User: The target is a PqqD family protein from Bacteroidota.

Target sequence: MRIKSNFELRDICNQKVIIAQGLENIDFNKIIALNESSAYLWQQIVDKSFTEADLVTLLCKTYEVDEATATKDIKNFIKTLRELNLIED

Starting binder: QPPYHLPPIYIYEVSKKDQRKIRRKMKRLKAEGKSDDEIELELLKLQIRLLRADGQMPKHQPEAAHNQ

This is the structural model for those sequences.
């Protein structure tokens, strides 16, 4: 799976947000916001193919977190990205 | 070792009242001849300001450790 190429991470008013590229493509009725950890994950996987296992490994390398906790969190992260139509297979 | 923070994705929706404010701002900026990039930035700033004023979006994102 991969992040769709027409989305970008921006820092606006000290808030990291995911925005569609092009003014005509932005939905100003909602905003998708990331914290530091989720922004880091996004930045590591944008423009490349990745698996759930890749993200679990990345979390366990980056933070003091066990594999079971990381797996749960990555499953929720991916589920949310799919619900927002931000990833493609 | 940095502390682990849950990597959440937050979704905030703009009220119908504030959606009208954003649409009016876009119309004004276009009438002023602003570029698409300028319009984009100003509307994103307005969107965040409105969500913070409504109490929906905090000024800082919450951090939670799994070992709470």
């Amino acid at each position: 799976m991969r992040i769709k190429s027409n989305f970008e991470l921006r820092d606006i008013c000290n808030q990291k947000v995911i925005i569609a590229q092009g003014l005509e493509n932005i939905d100003f009725n909602k905003i998708i916001a990331l914290n530091e950890s989720s922004a880091y994950l996004w930045q590591q996987i944008v423009d490349k193919s990745f698996t759930e296992a890749d993200l679990v490994t990345l979390l366990c390398k980056t933070y003091e977190v066990d594999e079971a906790t990381a797996t749960k969190d990555i499953k929720n992260f991916i589920k949310t990205l799919r619900e927002l139509n931000l990833i493609e297979d | 070792q940095p502390p682990y923070h849950l990597p959440p994705i937050y979704i905030y929706e703009v009220s119908k009242k504030d959606q009208r404010k954003i649409r009016r701002k876009m119309k004004r900026l276009k009438a002023e001849g602003k570029s698409d990039d300028e319009i984009e930035l100003e509307l994103l700033k307005l969107q965040i300001r409105l969500l913070r004023a409504d109490g929906q979006m905090p000024k800082h994102q919450p951090e939670a450790a799994h070992n709470q």

Expert: All structures and binding effects discussed here are computed, not measured.

User: Binder Leu43 rests against target Phe28, and binder Met57 grazes target Gln15 and Ile31. Is L43V with M57G likely to hurt the interaction?

Expert: Yes, it is predicted to hurt, so the starting design remains the incumbent. Val43 still meets target Phe28, but Gly57 makes no lasting contact, and binder Pro7 and Pro8 lose some packing. Either smaller side chain could be responsible.

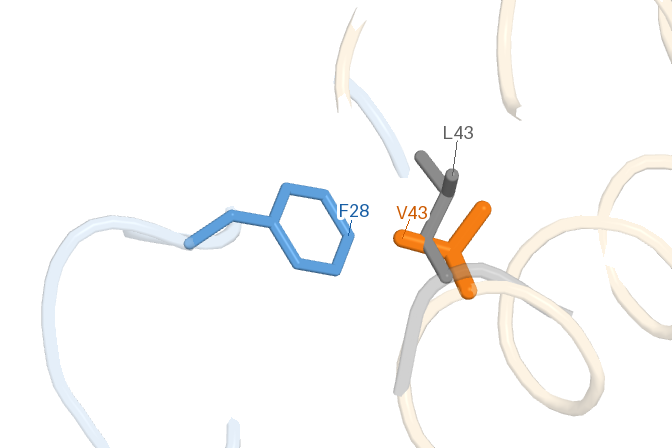
L43V beside target Phe28, with the old side chain gray, the new one orange and the target blue. Here and below, any dashes link polar atoms that lie close in one sampled model; a bond that most other predictions lack is treated as absent in the text.

User: Binder Gln47 hydrogen-bonds to the backbone of target Phe28 and Lys30 and touches Ile31, which binder Met57 also grazes. Does Q47F with M57N improve affinity?

Expert: No, predicted affinity drops sharply. Phe47 lies along target Phe28 through Ile31 without those hydrogen bonds, Asn57 has no stable contact, and binder Leu51 loses target Ile31. The rigid ring may crowd this spot, though losing Met57 could also matter.

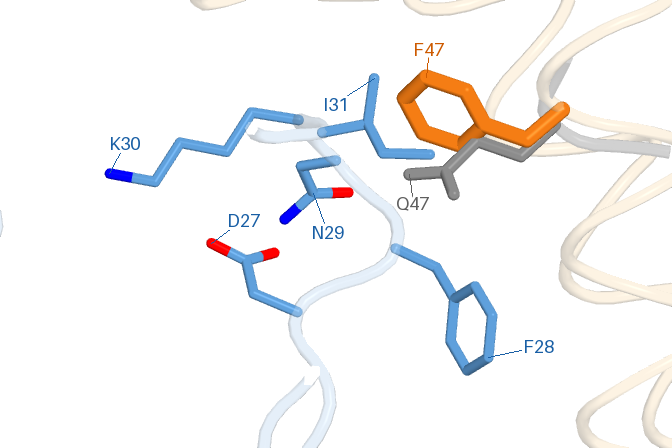
Q47F with target Phe28, Lys30 and Ile31.

User: Binder Tyr10 pairs backbones with target Ala33, while binder Gln61 hydrogen-bonds to target Gln15 and touches Asn35. Is the Y10M, Q61W design a stronger binder than the incumbent?

Expert: No, it is modelled as equivalent and is set aside. Met10 keeps the backbone bond, which needs no particular side chain. Trp61 trades its hydrogen bond for added packing on target Ala33 and Leu34, perhaps an even exchange.

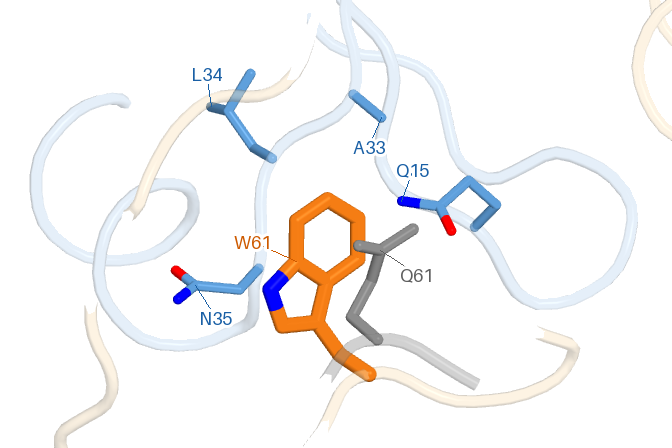
Q61W with target Gln15, Ala33, Leu34 and Asn35.

User: Consider V14L with Q47M. Binder Val14 pairs backbones with target Asn29, and binder Gln47 bonds to target Phe28 and Lys30. Does this raise, lower or preserve binding?

Expert: It raises predicted binding, and this design becomes the incumbent. Leu14 keeps valine's contacts. Met47 gives up the hydrogen bonds but lies against target Phe28, Lys30 and Ile31, and binder Met57 settles onto that isoleucine. A flexible, nonpolar chain may suit this patch, but the two mutations cannot be separated.

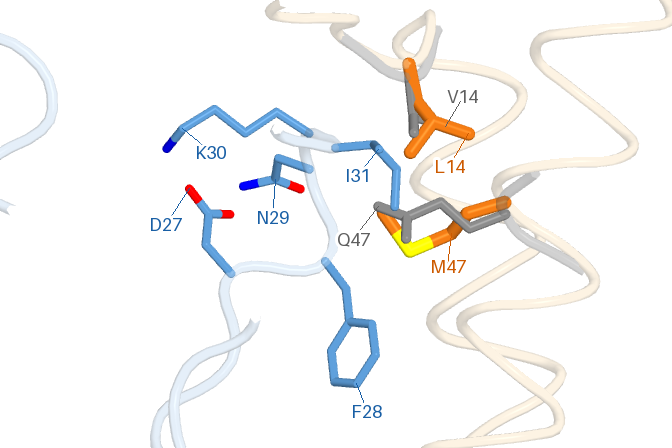
Q47M and V14L with target Asp27 through Ile31.

User: Binder Tyr4 touches target Leu59, Tyr63 and Val65 and hydrogen-bonds to Asp73. Binder Ile9 sits among target Leu34, Phe77, Thr80 and Leu81. Is Y4N with I9F likely to hurt?

Expert: No, the predicted interaction stays about the same, and the incumbent stands. Asn4 loses tyrosine's contacts, while Phe9 additionally reaches target Ile18, Ile32 and Leu84. A fuller hydrophobic pocket may offset the loss in the loop.

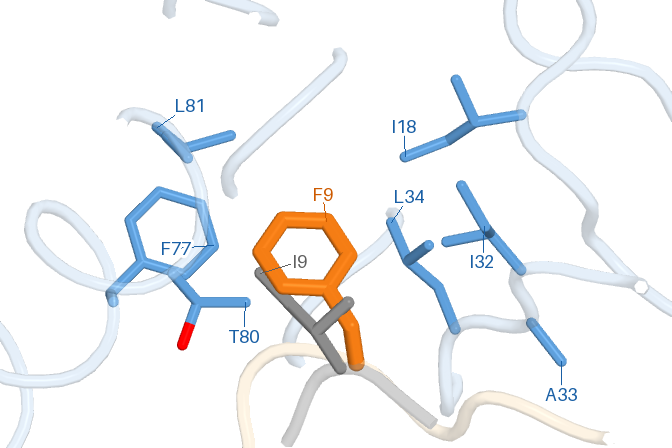
I9F among target Ile18, Ile32, Leu34, Phe77, Thr80 and Leu81.

User: Binder Ile9 occupies that pocket, and Ile48, on the binder's second helix, touches target Ile12 and Cys13. Does I9M with I48W improve affinity?

Expert: No, computed affinity falls steeply. Met9 keeps the pocket contacts, but Trp48 loses target Ile12, and binder Lys45 and Arg52 both let go of target Cys13. The likelier cause is bulky tryptophan unseating this stretch of helix.

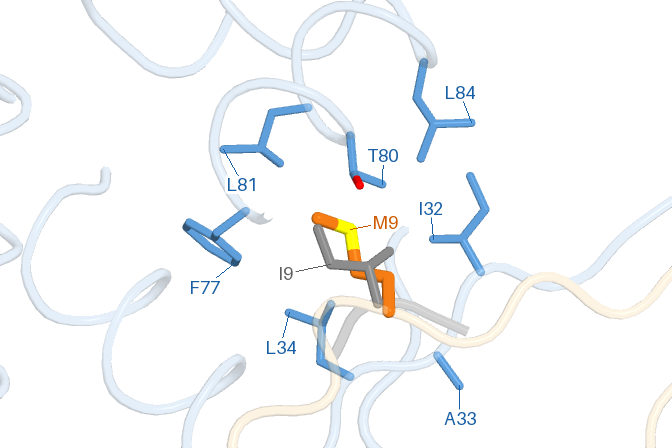
I9M among target Leu34, Phe77, Thr80 and Leu81.

User: Binder Gln19 touches target Asn29, and binder Gln61 now only brushes target Asn14 and Gln15. Is the Q19R, Q61H design stronger than the incumbent?

Expert: No, it is predicted to be equivalent, so neither mutation is kept. Arg19 still touches target Asn29, and His61 hydrogen-bonds to target Gln15. A loop's hydrogen bond may gain little over bonding to water.

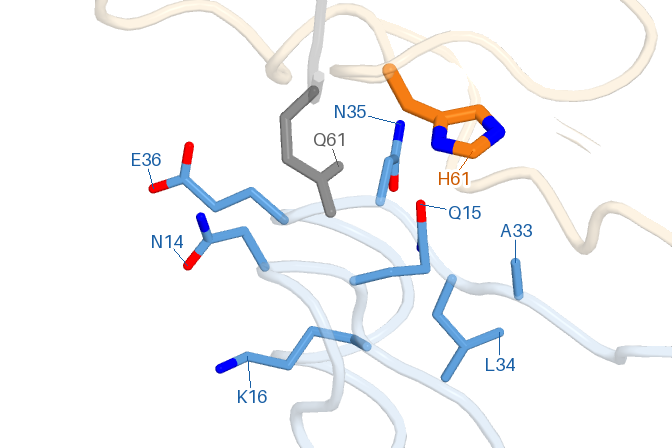
Q61H with target Asn14, Gln15 and Asn35.

User: Consider L6Y with Q61T. Binder Leu6 leans on target Asp73, and binder Gln61 skims target Asn14 and Gln15. Does binding rise, fall or hold?

Expert: Modelled binding holds, as does the incumbent. Tyr6 also leans on target Asp73, Thr61 has no lasting contact, and binder Pro7 gains target Phe77. Neither replaced side chain seems to contribute much.

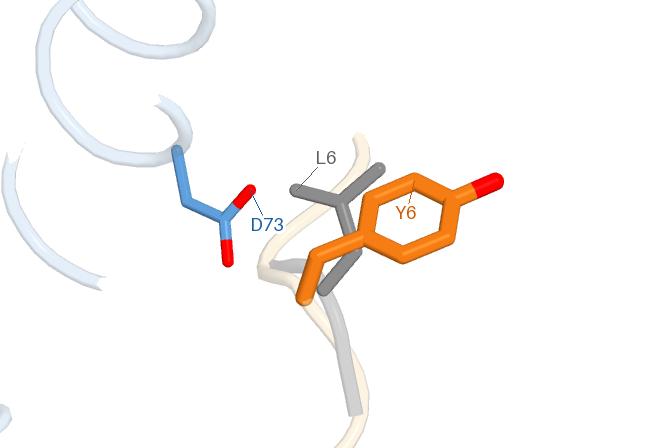
L6Y beside target Asp73.

User: Binder Tyr4 contacts target Leu59, Tyr63, Val65 and Asp73, and binder Leu44 nestles against target Ile12, Ile19 and Phe28. Is Y4S with L44K likely to hurt?

Expert: Yes, it is expected to weaken the interaction. Ser4 only grazes target Asp73. Lys44 bonds to the backbone of target Asp27 but loses Phe28. Placing a charge in a hydrophobic patch is probably costly, and losing the tyrosine may add to that.

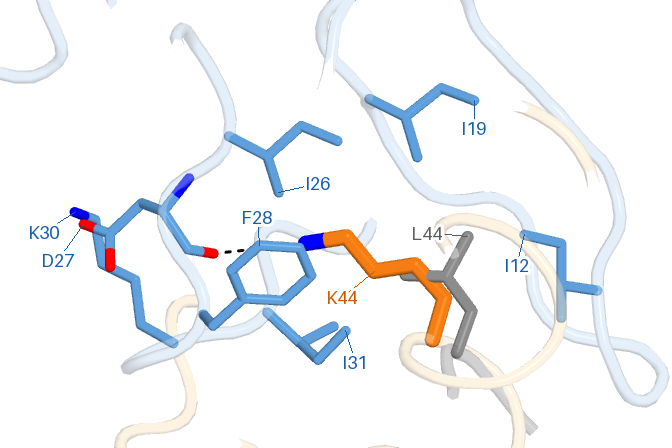
L44K with target Ile12, Ile19, Asp27 and Phe28.

User: Binder Leu43 touches target Phe28, and binder Leu51 touches target Ile31. Does L43A with L51F improve affinity?

Expert: No, predicted affinity drops. Both new residues keep their partners, though binder Met57 loses target Ile31. As with valine, a shorter residue at 43 may cover target Phe28 less well, but neither design isolates that change.

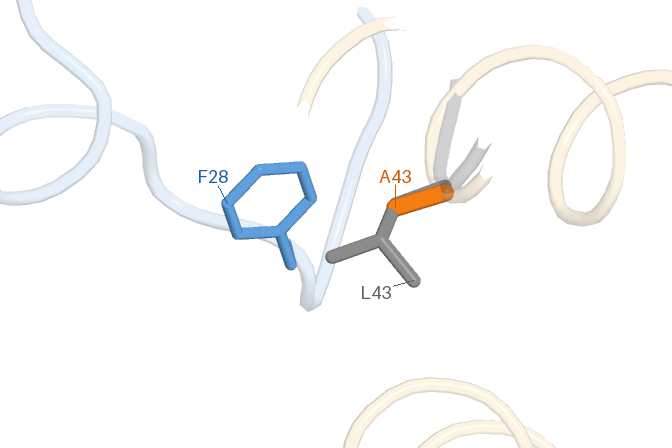
L43A beside target Phe28.

User: Binder Leu6 touches target Asp73. Binder Pro8 touches target Asn35, and its backbone bonds to target Ser38. Is the L6Y, P8I design stronger than the incumbent?

Expert: Yes, it is predicted to be stronger, and both mutations carry forward. Ile8 adds backbone hydrogen bonds with target Asn35, the Tyr6 backbone bonds to target Asn35 and Ser37, and binder Pro7 gains target Leu59 and Phe77. Proline lacks a backbone NH, so replacing it plausibly extends the strand pairing. L6Y gives no gain alongside Q61T, which also points toward position 8.

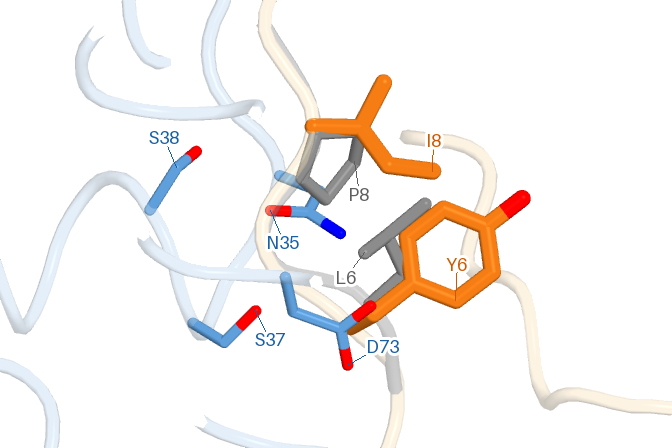
P8I and L6Y with target Asn35, Ser37, Ser38 and Asp73.

User: Consider M26F with E63Q. Binder Met26 touches target Phe28. Binder Glu63 hydrogen-bonds to target Asn35 and the Glu36 backbone, near that residue's like charge. Does this raise, lower or preserve binding?

Expert: It preserves computed binding, leaving the incumbent in place. Phe26 shifts to target Leu23, and Gln63 disengages. Relief from repulsion may balance the lost bonds.

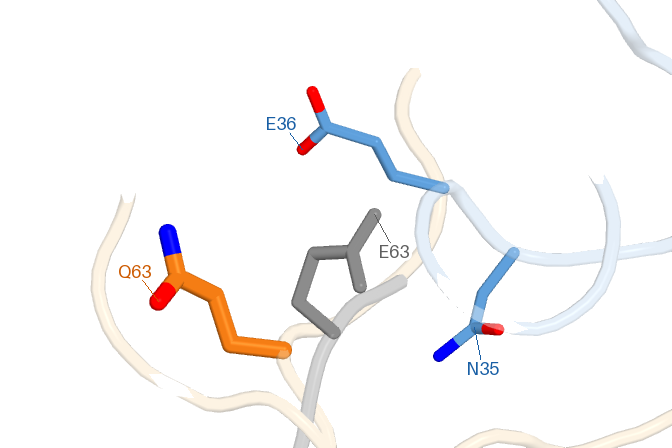
E63Q with target Asn35 and Glu36.

User: Binder Ile11 touches target Leu84, and binder Arg52 bonds to the backbone of target Cys13. Is I11V with R52I likely to hurt?

Expert: No, the predicted interaction hardly changes, and the incumbent stays. Val11 still reaches target Leu84. Ile52 loses the bond, but new contacts from binder Ile48 and Pro58 to target Gln15 may compensate.

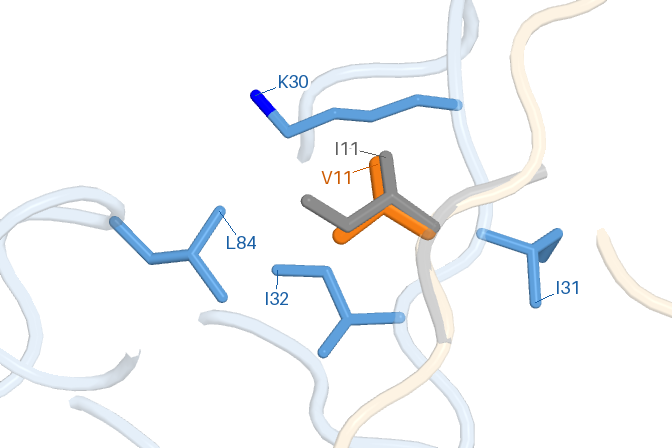
I11V with target Lys30, Ile31, Ile32 and Leu84.

User: Binder Tyr6 touches target Asp73 besides making its backbone bonds, and binder Glu63 bonds to target Asn35 and Glu36. Does Y6G with E63Q improve affinity?

Expert: No, modelled affinity is steady, so neither is adopted. Gln63 again disengages. Gly6 loses target Asp73 yet still bonds to Asn35 and Ser37, suggesting that position 6 works mainly through its backbone.

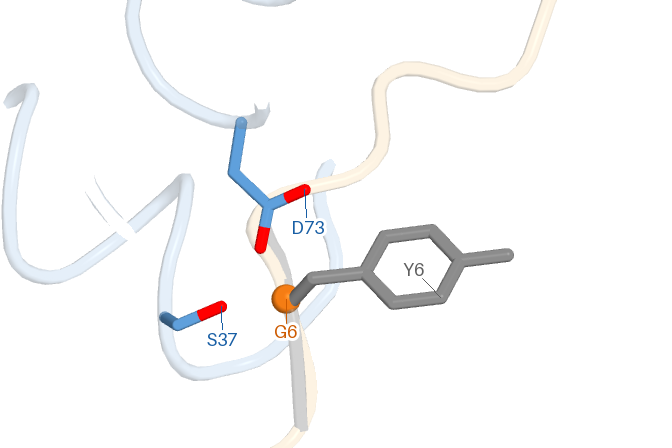
Y6G with target Ser37 and Asp73.

User: Binder Tyr6 rests on target Asp73, and binder Met26 on target Phe28. Is the Y6M, M26Q design stronger than the incumbent?

Expert: No, it is computed to be equivalent and is not kept. Met6 retains tyrosine's contacts, while Gln26 leaves target Phe28. That contact seems dispensable, perhaps because other binder residues surround the ring.

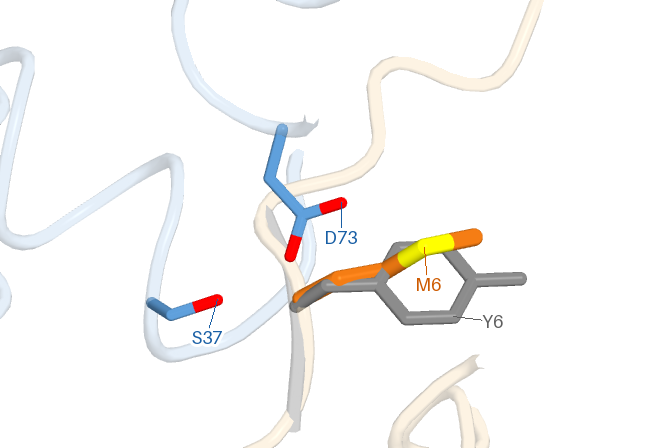
Y6M with target Ser37 and Asp73.

User: Consider Y6W with M47Q. Binder Tyr6 touches target Asp73, and binder Met47 touches target Phe28, Lys30 and Ile31. Does binding rise, fall or hold?

Expert: It is predicted to hold, and the incumbent remains. Trp6 keeps the same contacts, and Gln47 regains its bonds to the backbone of target Phe28 and Lys30. Glutamine's bonding and methionine's packing look comparable here, so the earlier gain may owe something to V14L, although the contacts do not show why.

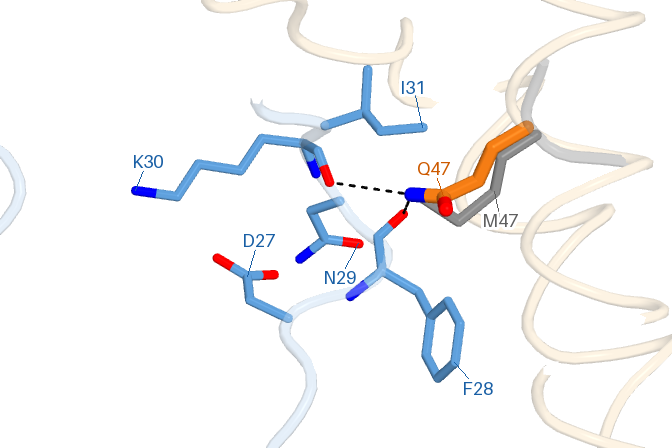
M47Q with target Phe28, Lys30 and Ile31.

User: Binder Ile8 bonds through its backbone to target Asn35 and Ser38, and binder Gln61 touches that asparagine. Is I8V with Q61P likely to hurt?

Expert: No, the interaction is expected to stay about the same, with no change of incumbent. Pro61 merely brushes target Gln15. Val8 keeps all of isoleucine's bonds, fitting the idea that the backbone NH matters most.

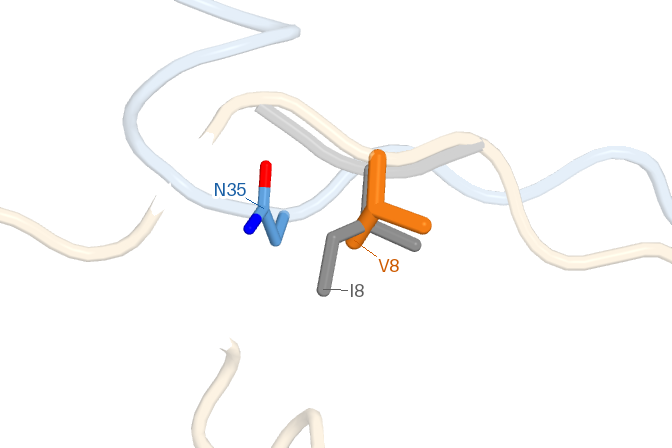
I8V beside target Asn35.

User: Binder Lys45 touches target Cys13, and binder Ile48 touches target Ile12 and Cys13. Does K45G with I48S improve affinity?

Expert: No, predicted affinity drops. Gly45 scarcely reaches target Cys13, and Ser48 loses target Ile12, as tryptophan does. Lost hydrophobic packing is a likely cause, and glycine may also loosen the helix.

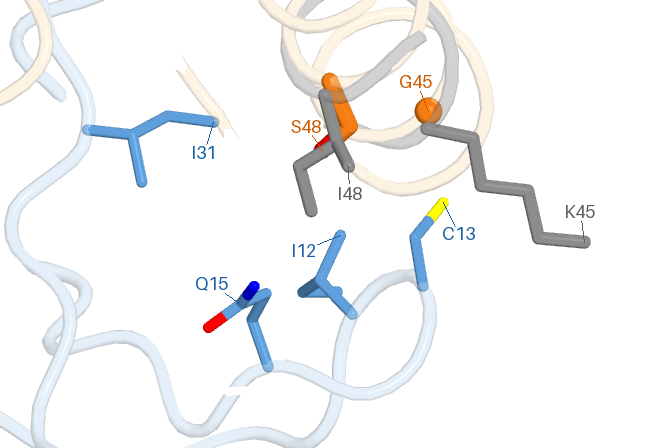
I48S and K45G with target Ile12, Cys13, Gln15 and Ile31.

User: Which design is best overall, and what does this target want?

Expert: The incumbent, carrying L6Y, P8I, V14L and Q47M, is predicted to bind far better than the start, with a confidently modelled interface.

Its sequence: QPPYHYPIIYIYELSKKDQRKIRRKMKRLKAEGKSDDEIELELLKLMIRLLRADGQMPKHQPEAAHNQ

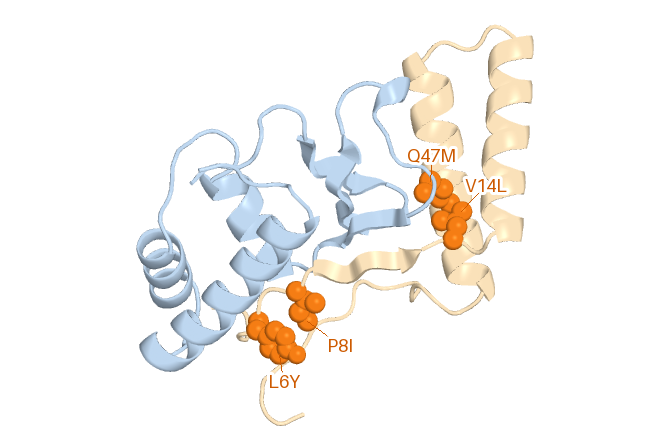
The whole final complex, with the target pale blue, the binder pale orange and side chains that differ from the start as orange spheres.

The predictions favor a binder whose backbone at 8, 10, 12 and 14 pairs with target Asn35, Ala33, Ile31 and Asn29. Isoleucine or valine appears to suit position 8 better than proline. Binder Pro7 and a hydrophobic residue at 9 cover the region around target Phe77, while position 6 accepts side chains as different as glycine and tryptophan.

On the binder's second helix, they favor medium-sized nonpolar residues against target Ile12, Ile19, Phe28 and Ile31: leucine at 43, 44 and 51, and isoleucine at 48. Position 47 takes methionine or glutamine, and 26, 61 and 63 are tolerant. The warnings are inferred from paired mutations, but the predictions argue against shrinking 43, charging 44, placing phenylalanine at 47, making 48 very bulky or small and polar, and replacing Met57.